# Side-chain changes in a minibinder against a Helicobacter DUF2147 protein

The target was a DUF2147 domain-containing protein from Helicobacter. The site consisted of several strands and an adjoining loop rich in hydrophobic residues.

Target sequence: MQTLKIFQAAWLAFALLAGASVSAGASDSSVLNGYYMTHIGDSGRQSIVEFFTKNGKFYAYGFANVDGSGPKKDSKNPDPKLRERYDKGAVFVYGLKSDGKGGFSGGEVYNYDDGKTYHLKITKDSSGKLTLRASIDKLGMMGQTLTWTPLTQEQITQYEPQKPEPKVVEDSYQALPQVFK

Starting binder, 67 residues: MSDSDDTVEFNIKAKPSELIRTFAGYLEVVARKLASPDISPEERRDALESLPKVTAFMKEALRRAAQ

Folding the sequences together gives this model.
């Protein structure tokens, strides 16, 4: 019933909200770290993903589903040993390097819907919106252009209860090819 | 800018005529990039190395569409 009263200490939250609004309007285009809402996939599903940095490279994993549905098995994976893993918490974007000017390249994206991996480039604009180019070729010539939008703090709080266990994310990262670590 | 002319959009679920049109567009982009006096050695290598991968992808997509 009153489970959404996370801000019952509204007294202190009012002061924090006033301070938090200072960061609105601009994003650091050289960093992908943060939470994003994906495009609507072929299955009609939309997800929240989190980017993180490790060893100077950027990675993203499935943080939550917009519709609140549970995790799905990676049943299309070409490796039989990975078909029982779930998409939630799995690192599926990896190895991106920043050019310092809002461009990110040299990475890959795994698509659960077809079990295939594509080359990935990302451009981040000043509002934090991501334009992704997922392609069969390394230069981005044959592919799809996708848009992911940054979450507000309110949205991050809304989806936080769906956060995967950190060990799931870490195990998924460790299973990546060494060249991407 | 000019990079938008160097790309094609594909849909894996497209009918065969659209898949073939997309592949023809890709081949035209590759040819144009290879002919450019501004191409770097790395870009040239990447374009040529990608060609068999894209061809194999299109062969499989068309094979599935024929079933």
């Amino acid at each position: 019933m009153q489970t959404l009263k996370i801000f019952q200490a509204a007294w202190l939250a009012f002061a924090l909200l006033a301070g938090a609004s200072v960061s609105a309007g601009a994003s650091d285009s050289s960093v992908l770290n943060g939470y994003y809402m994906t495009h609507i996939g072929d299955s009609g599903r939309q997800s929240i993903v989190e980017f993180f940095t490790k060893n100077g490279k950027f990675y993203a994993y499935g943080f939550a589903n917009v519709d609140g549905s549970g995790p799905k098995k990676d049943s299309k994976n070409p490796d039989p040993k990975l078909r029982e893993r779930y998409d939630k918490g799995a690192v599926f974007v990896y190895g991106l390097k920043s050019d310092g000017k809002g461009g990110f390249s040299g990475g890959e994206v795994y698509n659960y819907d077809d079990g295939k991996t594509y080359h990935l480039k990302i451009t981040k604009d000043s509002s934090g919106k991501l334009t992704l180019r997922a392609s069969i070729d390394k230069l981005g010539m044959m592919g799809q252009t996708l848009t992911w939008t940054p979450l507000t703090q309110e949205q991050i709080t809304q989806y936080e209860p769906q956060k995967p266990e950190p060990k799931v994310v870490e195990d998924s990262y460790q299973a990546l090819p060494q060249v991407f670590k | 800018m000019s990079d938008s002319d160097d790309t094609v959009e594909f849909n894996i679920k497209a009918k065969p005529s659209e898949l073939i049109r997309t592949f023809a567009g890709y081949l035209e982009v590759v040819a144009r990039k290879l002919a450019s006096p501004d191409i770097s050695p790395e870009e040239r290598r990447d374009a040529l190395e990608s060609l068999p991968k894209v061809t194999a992808f299109m062969k499989e997509a068309l094979r599935r569409a024929a079933q």

All structures and binding outcomes here were computed, and none was measured in an experiment.

In the starting model, binder loop residues Val8 and Phe10 formed backbone hydrogen bonds along target Met141 to Gln144, while binder Glu9 made a salt bridge with target Arg133. Two binder helices covered the target's Ile136, Leu139, Met141 and Met142. Each variant changed the binder and was compared with the reference, the best design up to that point.

## 1. Thr7Tyr/Glu9Leu

Thr7Tyr/Glu9Leu was predicted to bind more weakly than the starting design. Thr7 had rested against target Arg133 and Met141, whereas Tyr7 found no steady partner. Leu9 touched target Ile136 and Gly143 but could not reproduce glutamate's salt bridge or its hydrogen bonds to target Thr145. The binder shifted, and either change could have been responsible.

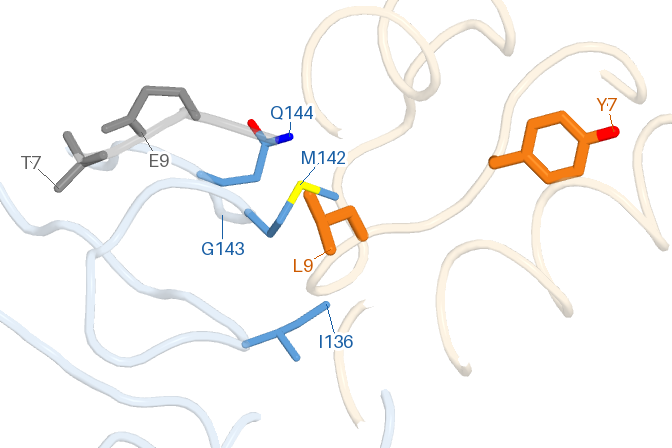
Thr7Tyr/Glu9Leu, with the old binder laid onto the new pose, old side chains gray, new ones orange, and target Ile136, Met142, Gly143 and Gln144 blue. Each close-up shows one of several predicted models, with close polar atoms joined by dashes; the text counts only contacts that most of the models share.

## 2. Ser50Pro

Ser50Pro, in the second helix, weakened predicted binding. Proline kept serine's contact with target Asp137 but lost its hydrogen bond to the backbone of target Lys138. That loss, along with proline's tendency to distort helices, may have outweighed a new salt bridge from binder Asp46 to the same lysine.

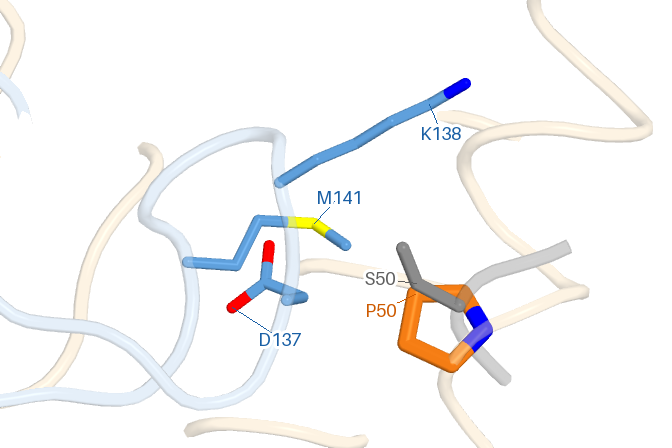
Ser50Pro beside target Asp137, Lys138 and Met141.

## 3. Thr7Pro/Glu9Ser

With Thr7Pro/Glu9Ser, the design was predicted to bind more weakly. Both positions left target Arg133 as the binder took a different pose, with Pro7 against target Phe92 and Ser9 hydrogen-bonded to target Asp113. Stiffening the loop while removing a charge may have made the original arrangement harder to hold.

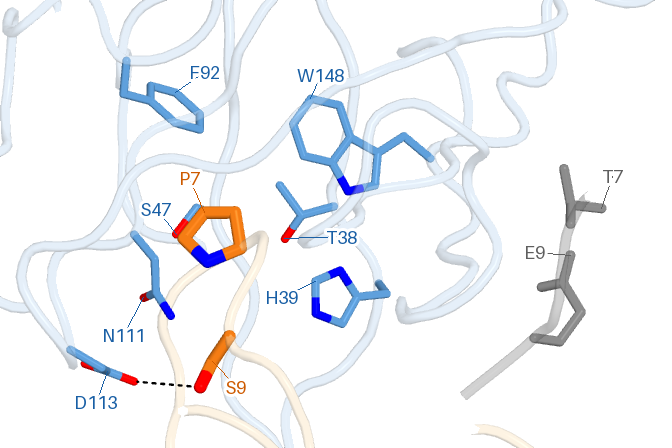
Thr7Pro/Glu9Ser near target His39, Phe92 and Asp113, with the old binder laid onto the new pose.

## 4. Val8Ser

Val8Ser was predicted to bind much more weakly. Valine had lain against target Met142 while its backbone bonded to target Arg133, Met141 and Gly143. Serine held none of these contacts, and the pose shifted. Valine is hydrophobic and favors an extended backbone, so it probably helped align those bonds.

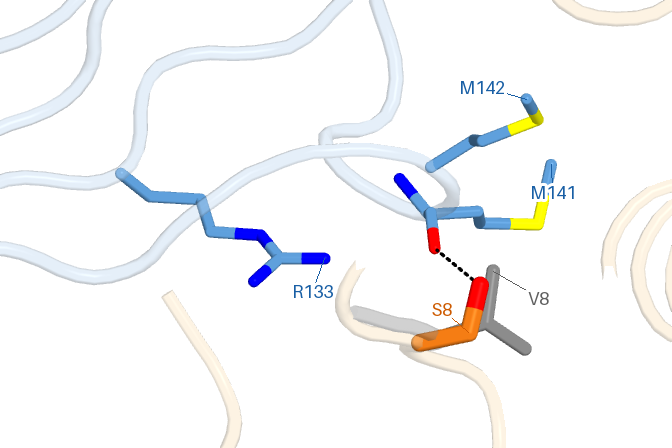
Val8Ser with target Arg133, Met141 and Met142.

## 5. Glu43Phe

The prediction for Glu43Phe was weaker binding. Glutamate in the second helix had only grazed target Leu139, whereas the ring reached both Leu139 and Met141. Elsewhere, binder Glu9 lost a hydrogen bond to target Thr145, and binder Met58 left target Met142. The added hydrophobic contact may have come at the expense of the wider fit.

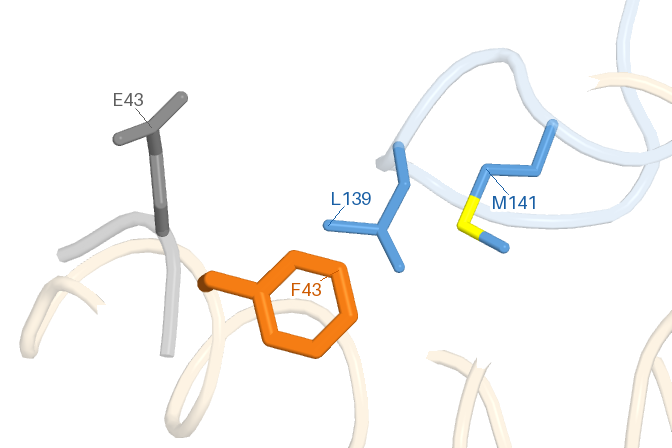
Glu43Phe beside target Leu139 and Met141.

## 6. Val8Ile

Val8Ile was predicted to bind more weakly. The binder adopted another pose, in which Ile8 met target His39, Ala134 and Leu146 and lacked valine's backbone bonds. Isoleucine is just one carbon larger, which suggests that size mattered here as well as hydrophobicity.

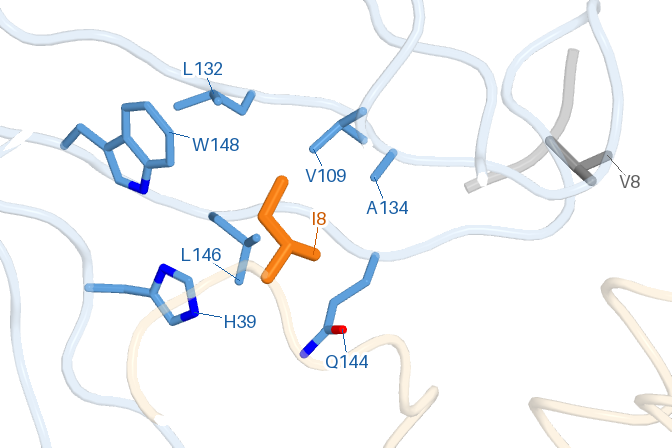
Val8Ile near target His39, Ala134 and Leu146, with the old binder superimposed on the new pose.

## 7. Asn11His

Modelled binding weakened with Asn11His. The loop asparagine had made only marginal contact with target Gln144, and histidine formed a backbone hydrogen bond to it. However, that bond belonged to a different overall pose, so it was not simply an addition to the existing interface.

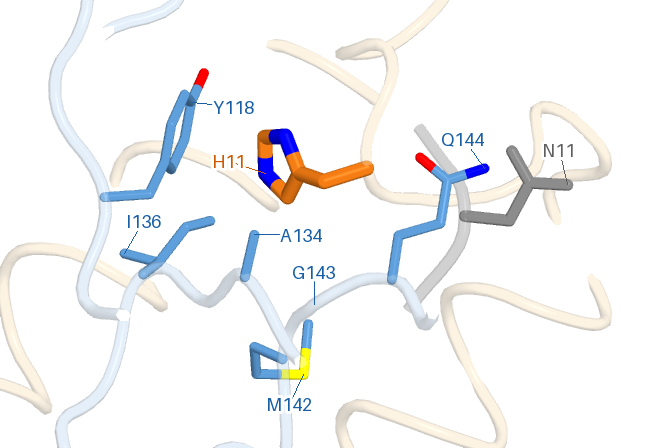
Asn11His near target Tyr118, Ile136 and Gln144, with the old binder laid onto the new pose.

## 8. Glu9Arg/Phe10Gln

Glu9Arg/Phe10Gln was predicted to bind far more weakly, and no reliable pose emerged. Position 9 now carried the same charge as its former partner, target Arg133. Position 10 lost the ring that had covered target Ile136 and Met142. Both are plausible causes, and this variant did not separate them.

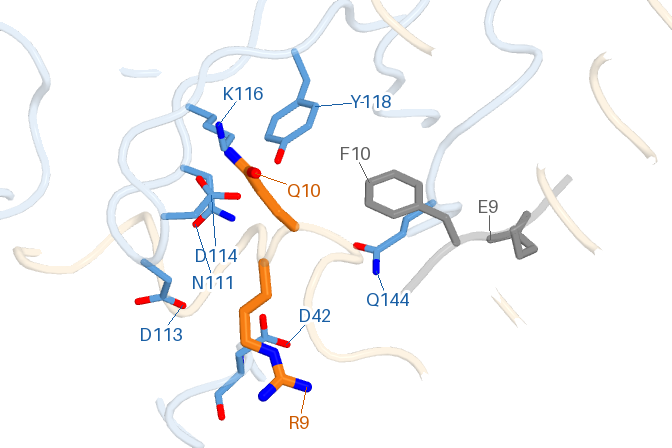
Glu9Arg/Phe10Gln laid onto the earlier design's pose, with target residues including Lys116, Tyr118 and Gln144.

## 9. Met58Arg

Met58Arg brought a large drop in predicted binding. Methionine in the second helix had touched target Met142, and with arginine the binder could not be placed with confidence. A charged group was probably hard to accommodate beside this hydrophobic patch.

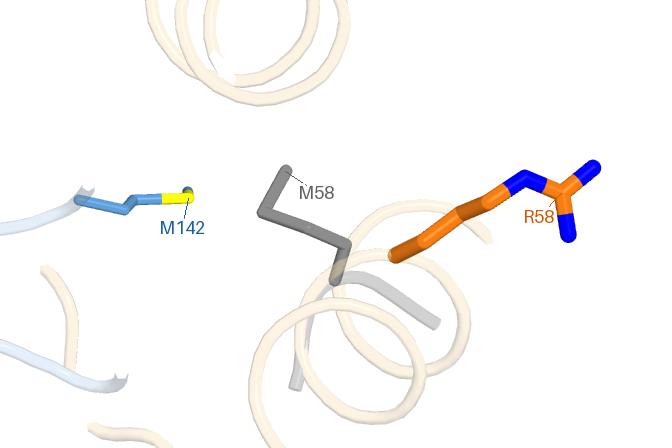
Met58Arg laid onto the earlier design's pose beside target Met142.

## 10. Thr7Val

Thr7Val was predicted to bind more tightly and became the reference. Valine kept threonine's contacts with target Arg133 and Met141, although binder Val30 lost touch with that methionine. Replacing a hydroxyl with a methyl preserves the branched shape, and may have better suited the methionine and the arginine's nonpolar stem.

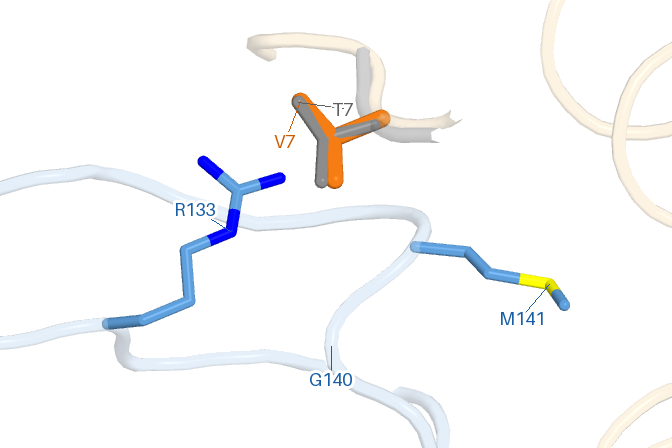
Thr7Val with target Arg133, Gly140 and Met141.

## 11. Tyr26Leu/Phe57Gln

Against the new reference, Tyr26Leu/Phe57Gln was predicted to bind much more weakly. Tyr26 in the first helix had covered target Met141 and Met142, and Phe57 in the second had met target Lys116, Tyr118 and Ile136. No dependable pose remained, suggesting that at least one ring supplied important packing.

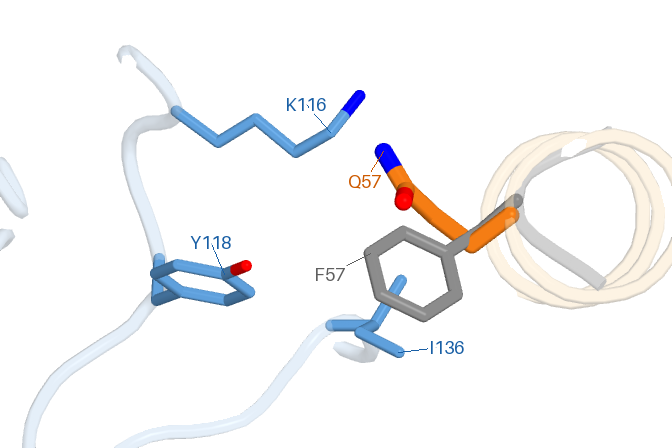
Phe57Gln laid onto the earlier design's pose beside target Lys116, Tyr118 and Ile136.

## 12. Thr22Val

Thr22Val, in the first helix, lowered predicted affinity. Valine settled against target Met142, which threonine had only brushed, but binder Phe57 lost contact with target Lys116 and Tyr118. The local gain may have cost more valuable aromatic packing.

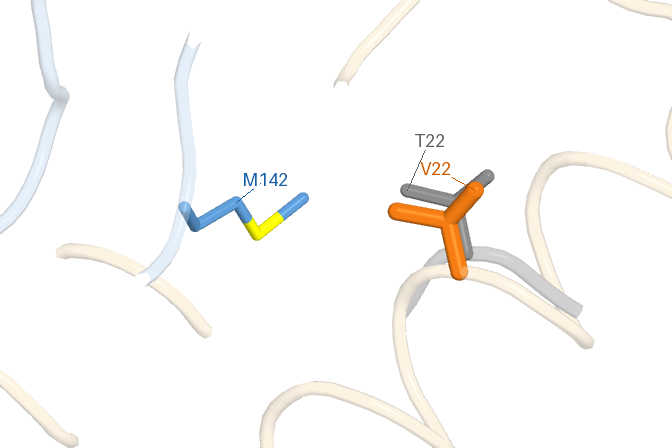
Thr22Val beside target Met142.

## 13. Glu9Pro

Glu9Pro was predicted to bind far more weakly. Glutamate's bonds to target Arg133 and Thr145 vanished, and proline made no lasting contact. Neighboring binder Val8 also lost backbone bonds to target Arg133 and Gly143, so proline's constrained ring probably disrupted the strand-like pairing too.

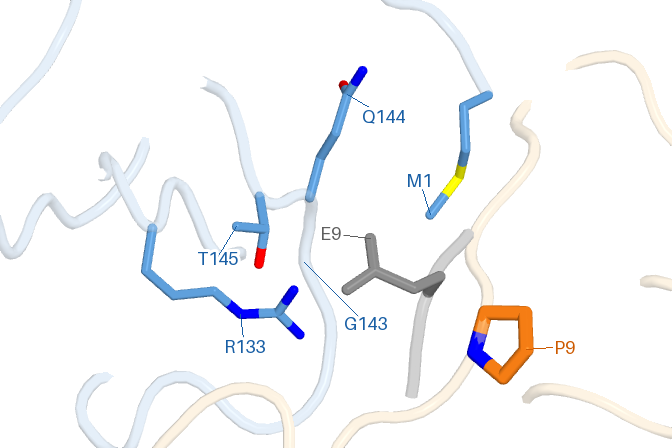
Glu9Pro with target residues including Arg133, Gly143, Gln144 and Thr145.

## 14. Glu49Lys/Val54Met

Much weaker binding was predicted for Glu49Lys/Val54Met, which had no trustworthy pose. Glu49 had sat just within reach of target Lys138, and Val54 had fitted against target Ile136, Asp137 and Met142. Repulsion between lysines, crowding by the longer methionine, or both could have dislodged the second helix.

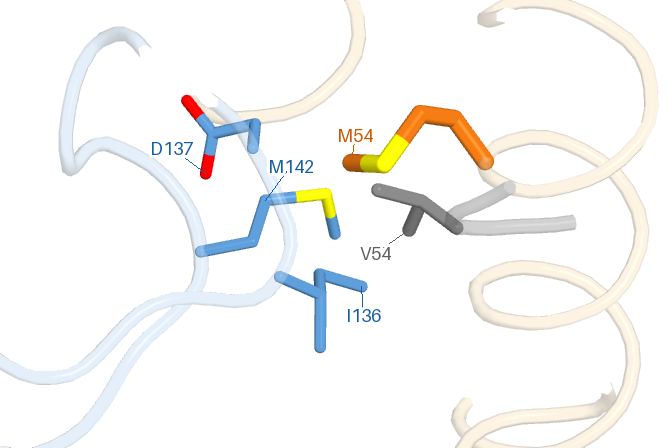
Val54Met with target Ile136, Asp137 and Met142.

## 15. Met1Gln

Met1Gln was predicted to bind much more weakly. Neither residue at the binder's N-terminus had a steady target contact, yet the pose shifted, with binder Val7 and Val8 leaving target Met141 and Met142, respectively. The contacts do not explain why this change disturbed the loop.

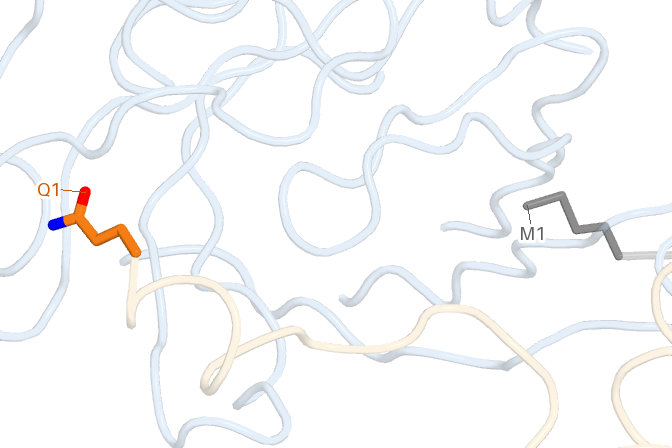
Met1Gln, with the old binder laid onto the new pose and no target residue close enough to draw.

## 16. Ile12Gly/Ala14Gly

Ile12Gly/Ala14Gly was predicted to bind more tightly and joined Thr7Val in the reference. Neither loop position touched the target steadily before or after. Binder Asn11, Thr22 and Val30 gained contacts with target Gln144, Met142 and Met141, respectively, while binder Val7 and Phe10 lost some of theirs. Glycine's flexibility may have helped the loop and helices settle together, though neither change was tested alone.

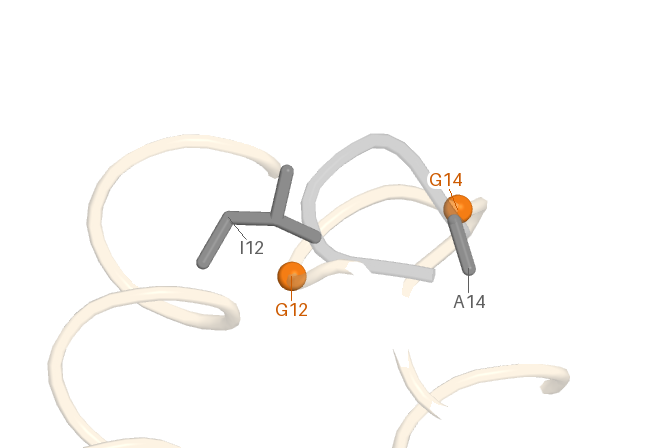
Ile12Gly/Ala14Gly, with no target residue near enough to draw.

## 17. Val8Arg/Ala47Phe

Predicted binding fell sharply with Val8Arg/Ala47Phe. Arg8 retained valine's backbone bonds and its contact with target Met142, and Phe47 lay against target Leu139 and Met141, which alanine had scarcely reached. However, binder Val7, Val30 and Lys33 lost contacts with target Arg133, Met141 and Leu139, respectively. The larger side chains may have displaced them, but the contacts hardly explain the size of the drop.

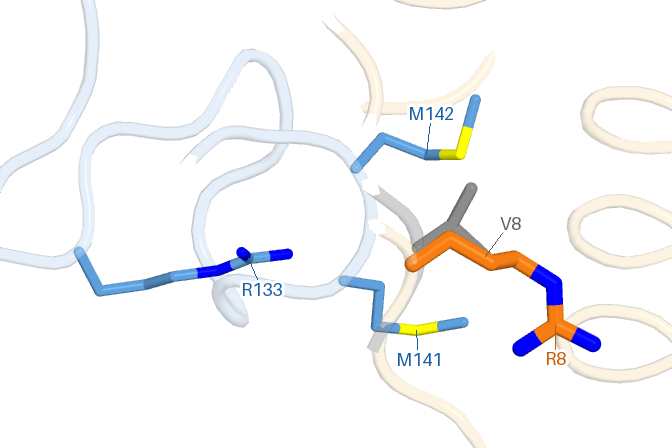
Val8Arg with target Arg133, Met141 and Met142.

## 18. Glu9Ser

On its own, Glu9Ser was predicted to bind more weakly. The short, neutral serine only skimmed target Arg133 and Gly143, giving up the salt bridge, the packing against target Gln144 and the hydrogen bonds to target Thr145. This suggests that glutamate's reach and charge contributed directly.

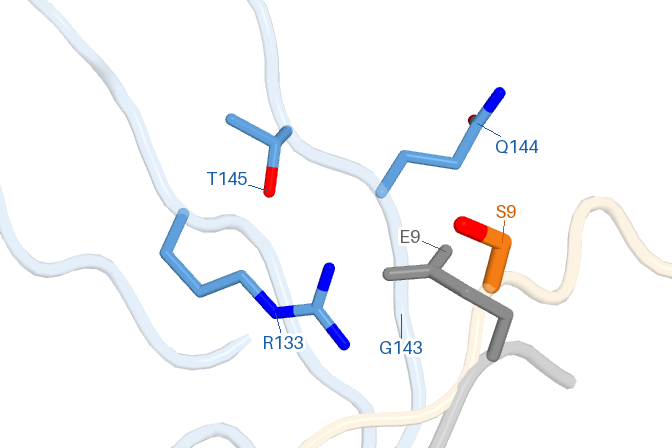
Glu9Ser with target Arg133, Gly143, Gln144 and Thr145.

## The final design and what the predictions favor

The best design came from variant 16 and carried Thr7Val/Ile12Gly/Ala14Gly. It was predicted to bind much more tightly than the start, with a confidently modelled interface.

Final sequence: MSDSDDVVEFNGKGKPSELIRTFAGYLEVVARKLASPDISPEERRDALESLPKVTAFMKEALRRAAQ

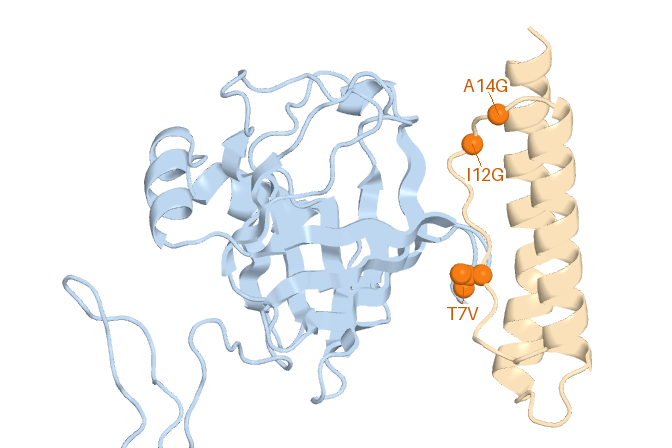
The final complex, with the target pale blue, the binder pale orange, and the Thr7Val, Ile12Gly and Ala14Gly changes marked as orange spheres.

The predictions favor a binder loop that pairs its backbone with target Met141 and Gly143. In that loop they favor valine at positions 7 and 8, glutamate at 9 for target Arg133 and Thr145, and the glycine pair at 12 and 14. Binder Phe10 covered target Ile136 and Met142, though it was never changed alone.

On the helices, they favor keeping the existing hydrophobic face: binder Tyr26, Val29, Val30, Val54 and Phe57 against target Ile136, Met141 and Met142, with Phe57 also reaching target Lys116 and Tyr118. Support here came from contacts and paired changes, so the individual requirements are less certain.

The predictions argue against proline at binder positions 9 and 50, arginine at 58 and, for unclear reasons, glutamine at 1. They also discourage extra hydrophobic contact at 22, 43 or 47, since each variant that added it lost contacts elsewhere and was predicted to bind more weakly.